Scientist: The target is a DUF4267 domain-containing protein from Coniochaeta, possibly just one domain: MPYLQPSTWRILGLSVGAGYAGFGVWMALFPRHAAKTIFGYEGPESTEAGKMVSLLHQLLGSRDLTLAATIFIFLYRRQEKAAGMVIVSGTTLCYADAIGIYVRRGFAPALQLFTGASIWAAVGFGLMSSTTERVIKVT

The starting design is a 69-residue minibinder: SDEDEELFNALPPEDRRAIESPAAFHRKIFGDFLKYFFREVFGEDISDEEIEEILVRFFVRLVDFFDSN

Computed backbone of the complex, before any changes:
């Protein structure tokens, strides 16, 4: 049975894109704050190790911004299935992050991210099933 | 603003929930970041209620922008 409210899936897809954009901006602008808050890293920023942590979080942020941009471009172009595929495959990043958060911060924050990633995966599958145009009348 | 509220209230109930639930979720994830950002950039402390309102307004505008396409 076709899903008849594609506007709802589109809104949820935009919220996933905003989530990746939020992480991307956070890590790019405030990599030390993000490293501490998300992954529980402590340490002086002035050391070589601290500078490398900052650089790596800015690189992680650029990946999240790339995902966000990709999701937004597909949704802007009304390619909801493509956006859904990017969202589903992108959750591998979120599950890997949940493992890292578990190691550094314990079970509760890891479970929160795991749950969020599973919700995002469901949004991705919903977008893959949605229809944005009527059946083509050509031939 | 009043325009944001009008846009939100014009949505079907399912679409309103599709904004409200992510706003609450994003407040939980990004609350510390947004509090840090406002303190560092604007010199202001903001409450969790203000954060959630900002996020709802942001999502309303985001949806409106993409629906104008």
């Amino acid at each position: 049975m076709p899903y008849l409210q594609p506007s709802t899936w589109r809104i949820l897809g935009l919220s996933v894109g905003a989530g990746y954009a939020g992480f991307g901006v956070w890590m790019a602008l405030f990599p030390r704050h993000a490293a501490k808050t998300i992954f529980g890293y402590e340490g002086p920023e002035s050391t070589e190790a601290g500078k490398m942590v900052s650089l790596l979080h800015q690189l992680l942020g650029s990946r999240d911004l790339t995902l966000a941009a990709t999701i937004f471009i597909f949704l802007y172009r009304r390619q909801e299935k493509a956006a859904g595929m990017v969202i589903v495959s992108g959750t591998t990043l979120c599950y890997a992050d949940a493992i890292g958060i578990y190691v550094r911060r314990g079970f509760a924050p890891a479970l929160q991210l795991f749950t969020g990633a599973s919700i995002w995966a469901a949004v991705g599958f919903g977008l893959m099933s949605s229809t944005t145009e009527r059946v083509i009348k050509v031939t | 603003s009043d325009e944001d509220e009008e846009l939100f209230n014009a949505l079907p109930p399912e679409d309103r929930r599709a904004i409200e639930s992510p706003a609450a979720f994003h407040r939980k994830i990004f609350g510390d970041f947004l509090k840090y950002f406002f303190r560092e950039v604007f010199g202001e402390d903001i409450s969790d209620e203000e954060i959630e309102e900002i996020l709802v307004r942001f999502f309303v505008r985001l949806v409106d922008f993409f629906d104008s396409n």

Where do they meet?

Colleague: The binder's second and third helices lie against a largely helical, hydrophobic target surface, including Ile11, Leu14, Phe23, Trp26 and Tyr76. All structures and outcomes here are computed, not measured. Swaps are always in the binder, and the partners we name are the target's.

Scientist: Take His26Ser/Asp32His. His26 packs against Ser15 and hydrogen-bonds to its backbone; Asp32 grazes His33 and Thr37.

Colleague: That gives a large predicted loss, with no reliable binding pose. Serine may be too short to replace histidine, though either swap could be responsible.

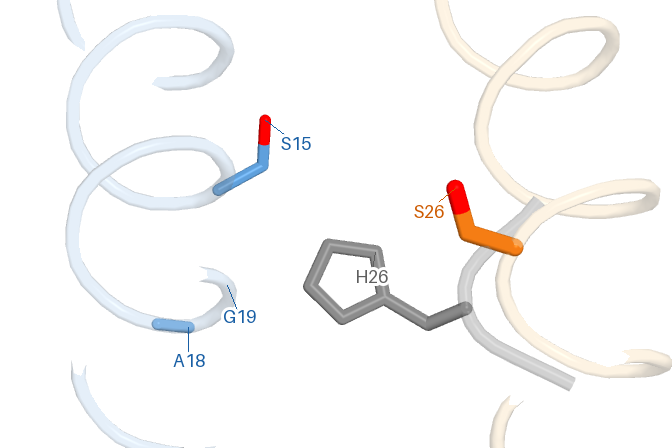
His26Ser near target Ser15, Ala18 and Gly19, with the old side chain gray, the new one orange and target residues blue. These views use one predicted model apiece and draw its polar contacts as dashes; a bond that most other predictions lack is treated as absent in the text.

Scientist: What about Asp15Asn/Lys28Phe? Asp15 hydrogen-bonds to Ser7 and Thr8 and touches Ile11; Lys28 only brushes Gln112.

Colleague: This mutant is predicted to improve binding and becomes the running best. Asn15 keeps Thr8 and Ile11, while Phe28 rests against Gln112. The added packing may help, as may removing charges beside a hydrophobic surface.

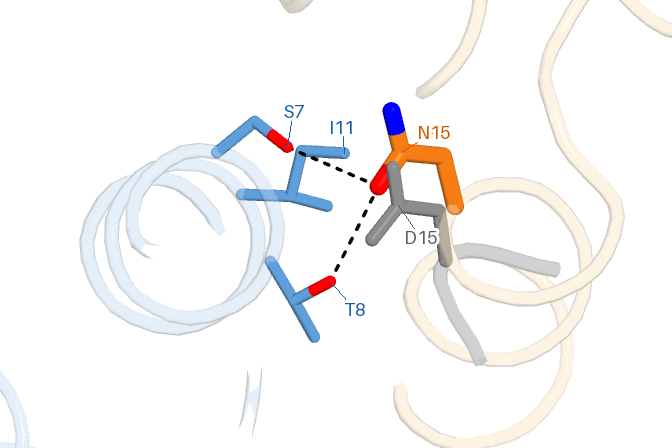
Asp15Asn beside target Ser7, Thr8 and Ile11.

Scientist: And His26Ile/Tyr36Asn? His26 bonds to Ser15's backbone and now touches Ala18; Tyr36 lies against target Phe30 and His33.

Colleague: The pair is predicted to be strongly deleterious, leaving no dependable pose. Isoleucine's side chain cannot hydrogen-bond and asparagine lacks a ring, so both sites may suffer.

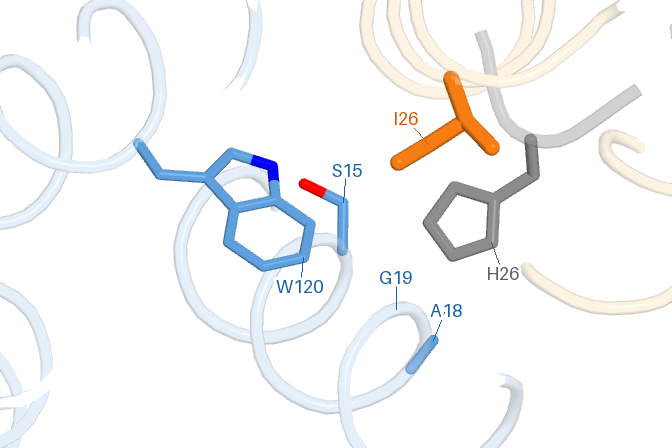
His26Ile with target Ser15, Ala18, Gly19 and Trp120.

Scientist: How about Phe58Met/Asn69Pro? Phe58 contacts Ala18, and Asn69, at the binder's tip, packs and hydrogen-bonds with Tyr76.

Colleague: It is predicted to be neutral, so the running best stands. Met58 hardly reaches Ala18 and Pro69 has no lasting partner, suggesting both original contacts are dispensable.

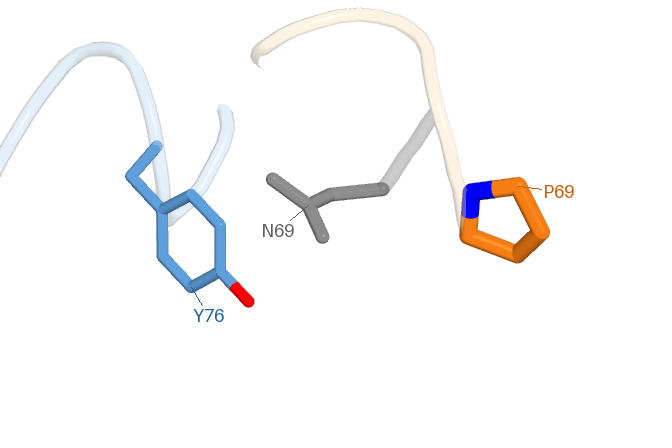
Asn69Pro near target Tyr76.

Scientist: Then Tyr36Ser/Phe58Met, changing the rings against target Phe30, His33 and Ala18?

Colleague: The predicted loss is large. Ser36 just grazes His33, and Met58 drifts out of contact. Since Met58 is tolerated in the previous mutant, losing Tyr36's ring is the likelier cause.

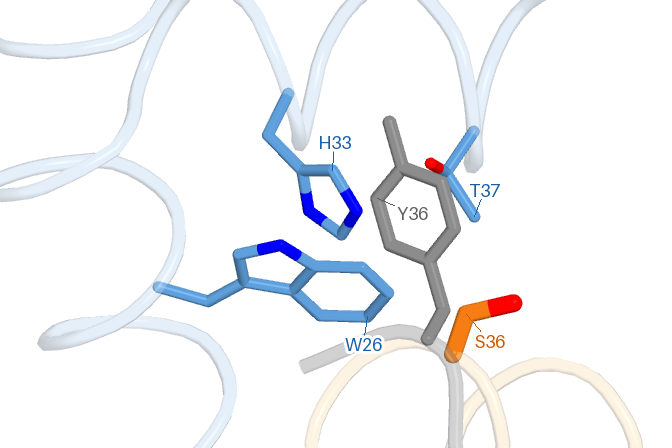
Tyr36Ser with target Trp26, His33 and Thr37.

Scientist: Consider His26Phe/Phe66Tyr. His26 contacts Ser15 and Ala18. Phe66 nestles among Leu14, Phe72, Leu75 and Tyr76, its backbone hydrogen-bonded to Arg10.

Colleague: These are predicted to impair binding severely, and no convincing pose emerges. Losing histidine's hydrogen bond may contribute, but the swaps cannot be separated here.

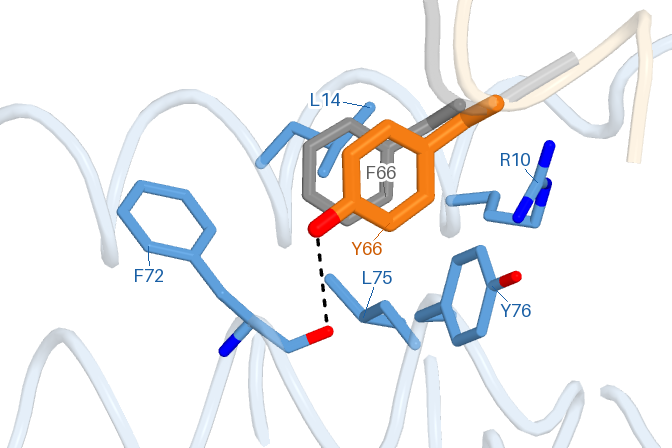
Phe66Tyr among target Arg10, Leu14, Phe72, Leu75 and Tyr76.

Scientist: What of Phe28Leu/Phe33His? Phe28 touches Gln112, while Phe33 covers target Val25, Trp26 and Phe30.

Colleague: Again there is a large predicted loss and no trustworthy pose. Histidine may be too polar for that greasy patch, though the smaller Leu28 could share the blame.

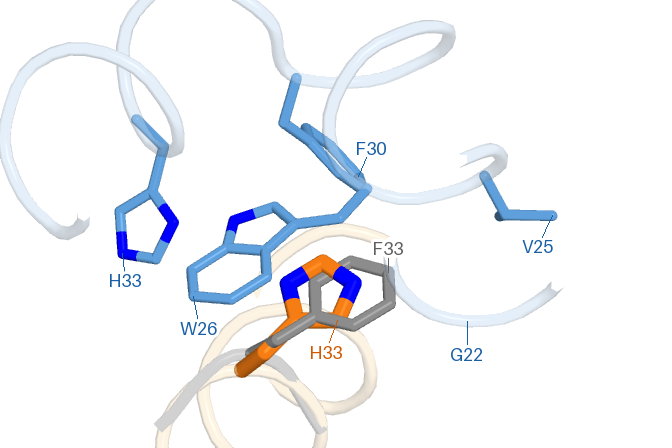
Phe33His near target Val25, Trp26 and Phe30.

Scientist: And Glu14Asn/Phe30Lys? Glu14 touches Thr8; the binder's Phe30 lies over Gly19, Gly22, Phe23 and Trp26.

Colleague: Predicted to be highly deleterious, this mutant also lacks a settled pose. Glycines leave a hollow suited to a ring, and lysine would probably bury an unpaired charge there.

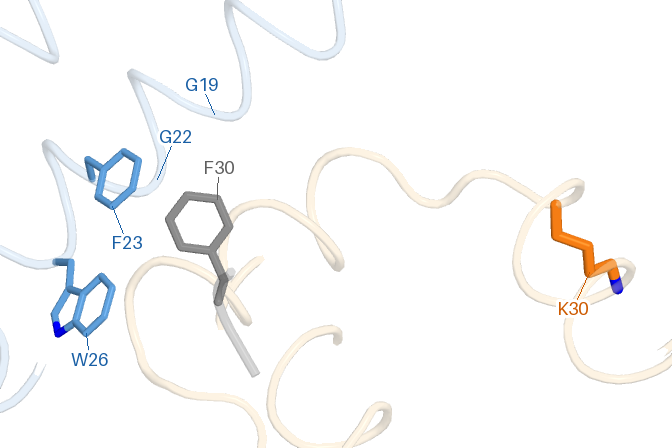
Phe30Lys with target Gly19, Gly22, Phe23 and Trp26.

Scientist: Take Asn15Asp/His26Phe. Asn15 contacts Thr8 and Ile11, and His26 contacts Ser15 and Ala18.

Colleague: That is a predicted loss. Asp15 hydrogen-bonds to Ser7 instead of Thr8. Phe26 fits against Ser15, Ala18 and Gly19, but without the hydrogen bond. That missing bond or the restored charge could explain it.

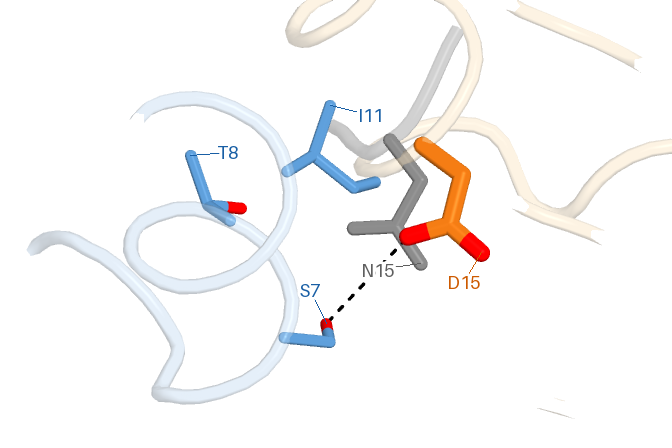
Asn15Asp beside target Ser7, Thr8 and Ile11.

Scientist: How does Pro22Ile/Phe66Trp fare? Pro22 touches Leu12 and Ser15, and Phe66 fills the pocket by Leu14 and Phe72.

Colleague: A predicted gain makes it the running best. Ile22 retains Ser15, while Trp66 keeps the pocket contacts and adds a hydrogen bond to Phe72's backbone. That bond may help, or isoleucine may suit the helix better than proline.

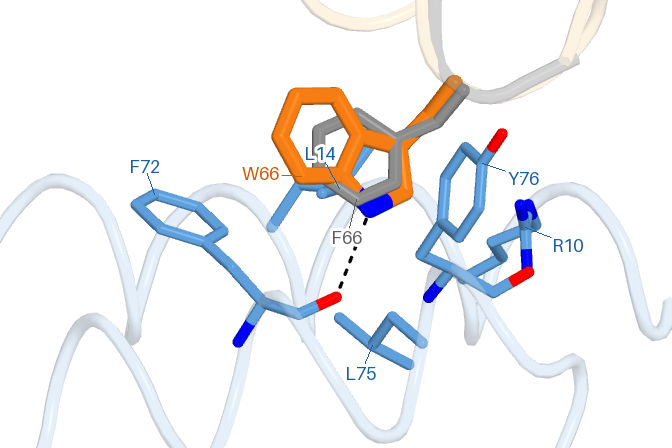
Phe66Trp among target Arg10, Leu14, Phe72, Leu75 and Tyr76.

Scientist: What about Ala18Pro/Trp66Ser? The binder's Ala18 skims Thr8 and Ile11; Trp66 occupies that pocket.

Colleague: The combination is predicted to impair binding. Pro18 packs against both neighbors, but Ser66 holds only Arg10 and Leu14. Emptying the pocket is probably costly, and proline may also strain the helix.

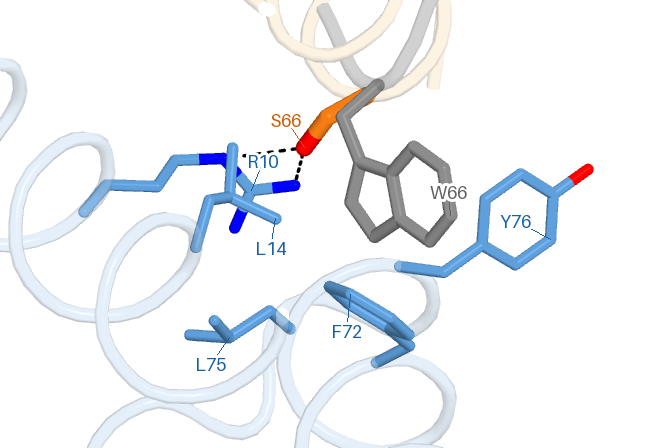
Trp66Ser among target Arg10, Leu14, Phe72, Leu75 and Tyr76.

Scientist: And Tyr36Phe/Leu62Lys? Tyr36 meets target Phe30 and His33; Leu62 lightly touches Leu14, Ala18 and Phe72.

Colleague: They are predicted to be deleterious. Phe36 preserves its contacts, whereas Lys62 presses on Leu14 and Trp66 loses both hydrogen bonds. That points tentatively to a charge disturbing the hydrophobic pocket.

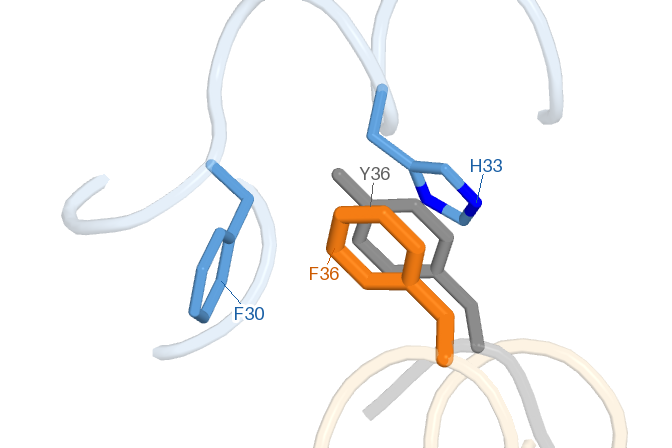
Tyr36Phe against target Phe30 and His33.

Scientist: Consider Phe25Val/Phe30Leu. Phe25 rests on Gly116 and Trp120, and the binder's Phe30 spans Gly19, Gly22, Phe23 and Trp26.

Colleague: The result is a predicted loss. Val25 makes no stable contact, and Leu30 no longer reaches Gly19. Both remain hydrophobic, so size and shape probably matter too.

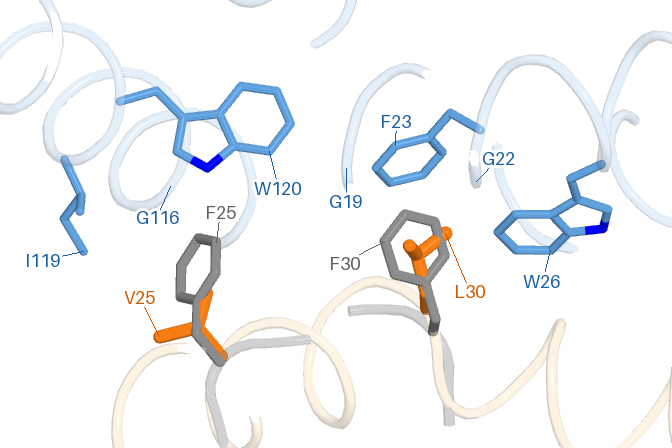
Phe30Leu and Phe25Val with target Gly19, Gly22, Phe23, Trp26, Gly116 and Trp120.

Scientist: What of Ser21Phe/Trp66Phe? Ser21 has no steady partner; Trp66 fills its pocket, bonded to Phe72's backbone.

Colleague: This is predicted to be beneficial and becomes the running best. Phe21 brushes Leu12 and Ile119, and Phe25 gains Ile119, perhaps extending the hydrophobic patch. Phe66 keeps the pocket packing, so tryptophan's extra bond appears unnecessary.

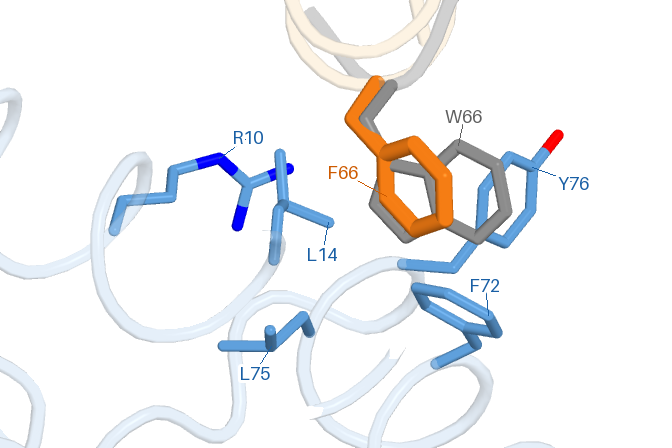
Trp66Phe among target Arg10, Leu14, Phe72, Leu75 and Tyr76.

Scientist: How about Glu14Lys/Phe37Lys? Glu14 now touches Leu4 and hydrogen-bonds to Thr8 and Gln5's backbone; Phe37 contacts target Phe30.

Colleague: Those swaps bring a predicted loss. Lys14 only skims Thr8, probably because it cannot accept hydrogen bonds as glutamate does. Lys37 still reaches target Phe30, but Tyr36 slips off it.

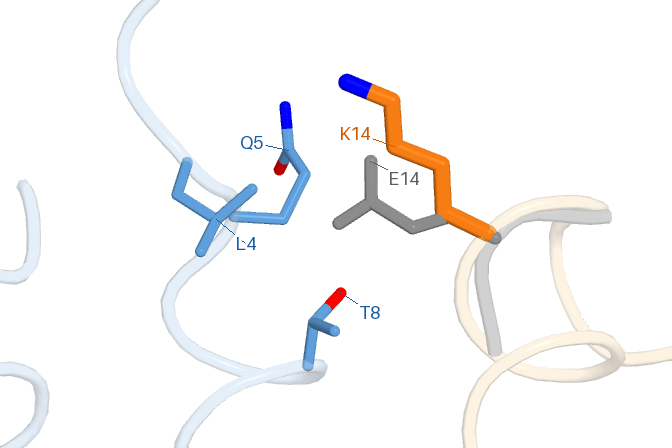
Glu14Lys near target Leu4, Gln5 and Thr8.

Scientist: And Ile29Gln/Phe66Tyr? Ile29 leans on Phe23, and Phe66 sits in its pocket.

Colleague: They are predicted to be neutral and are not kept. Gln29 still meets Phe23, while Tyr66 stays in the pocket and hydrogen-bonds to Phe72's backbone. Tyrosine seems tolerable, making His26Phe the stronger suspect in their earlier pairing.

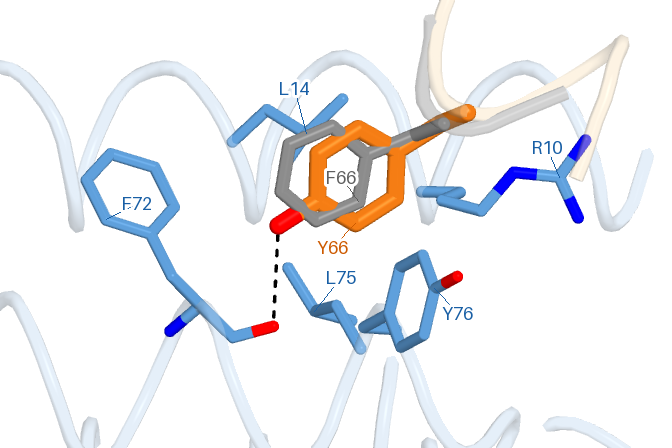
Phe66Tyr among target Arg10, Leu14, Phe72, Leu75 and Tyr76.

Scientist: Which design comes out best overall?

Colleague: The one carrying Asp15Asn/Ser21Phe/Pro22Ile/Lys28Phe, a large predicted gain over the start, with a confidently modelled interface: SDEDEELFNALPPENRRAIEFIAAFHRFIFGDFLKYFFREVFGEDISDEEIEEILVRFFVRLVDFFDSN

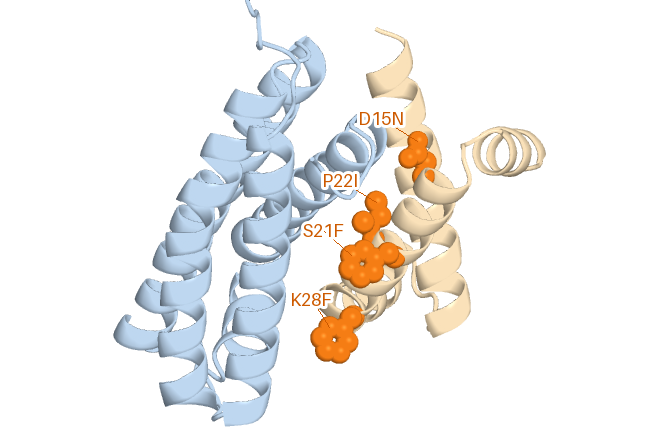
The final complex, with the target pale blue, the binder pale orange and side chains differing from the start as orange spheres.

Scientist: So what does this target want from a binder?

Colleague: The predictions favor aromatic rings at binder positions 25, 30, 33 and 36, covering target Trp120, the glycine hollow, Trp26 and Phe30, and another at 66 in the Leu14 pocket. They favor hydrogen bonding from His26 to Ser15, and from Glu14 and Asn15 around Thr8. Phe21, Ile22 and Phe28 accompany the gains, though paired swaps leave individual credit uncertain. Positions 29, 58 and 69 look more forgiving. The predictions disfavor replacing His26, shrinking the main rings, or putting lysine against the hydrophobic surface.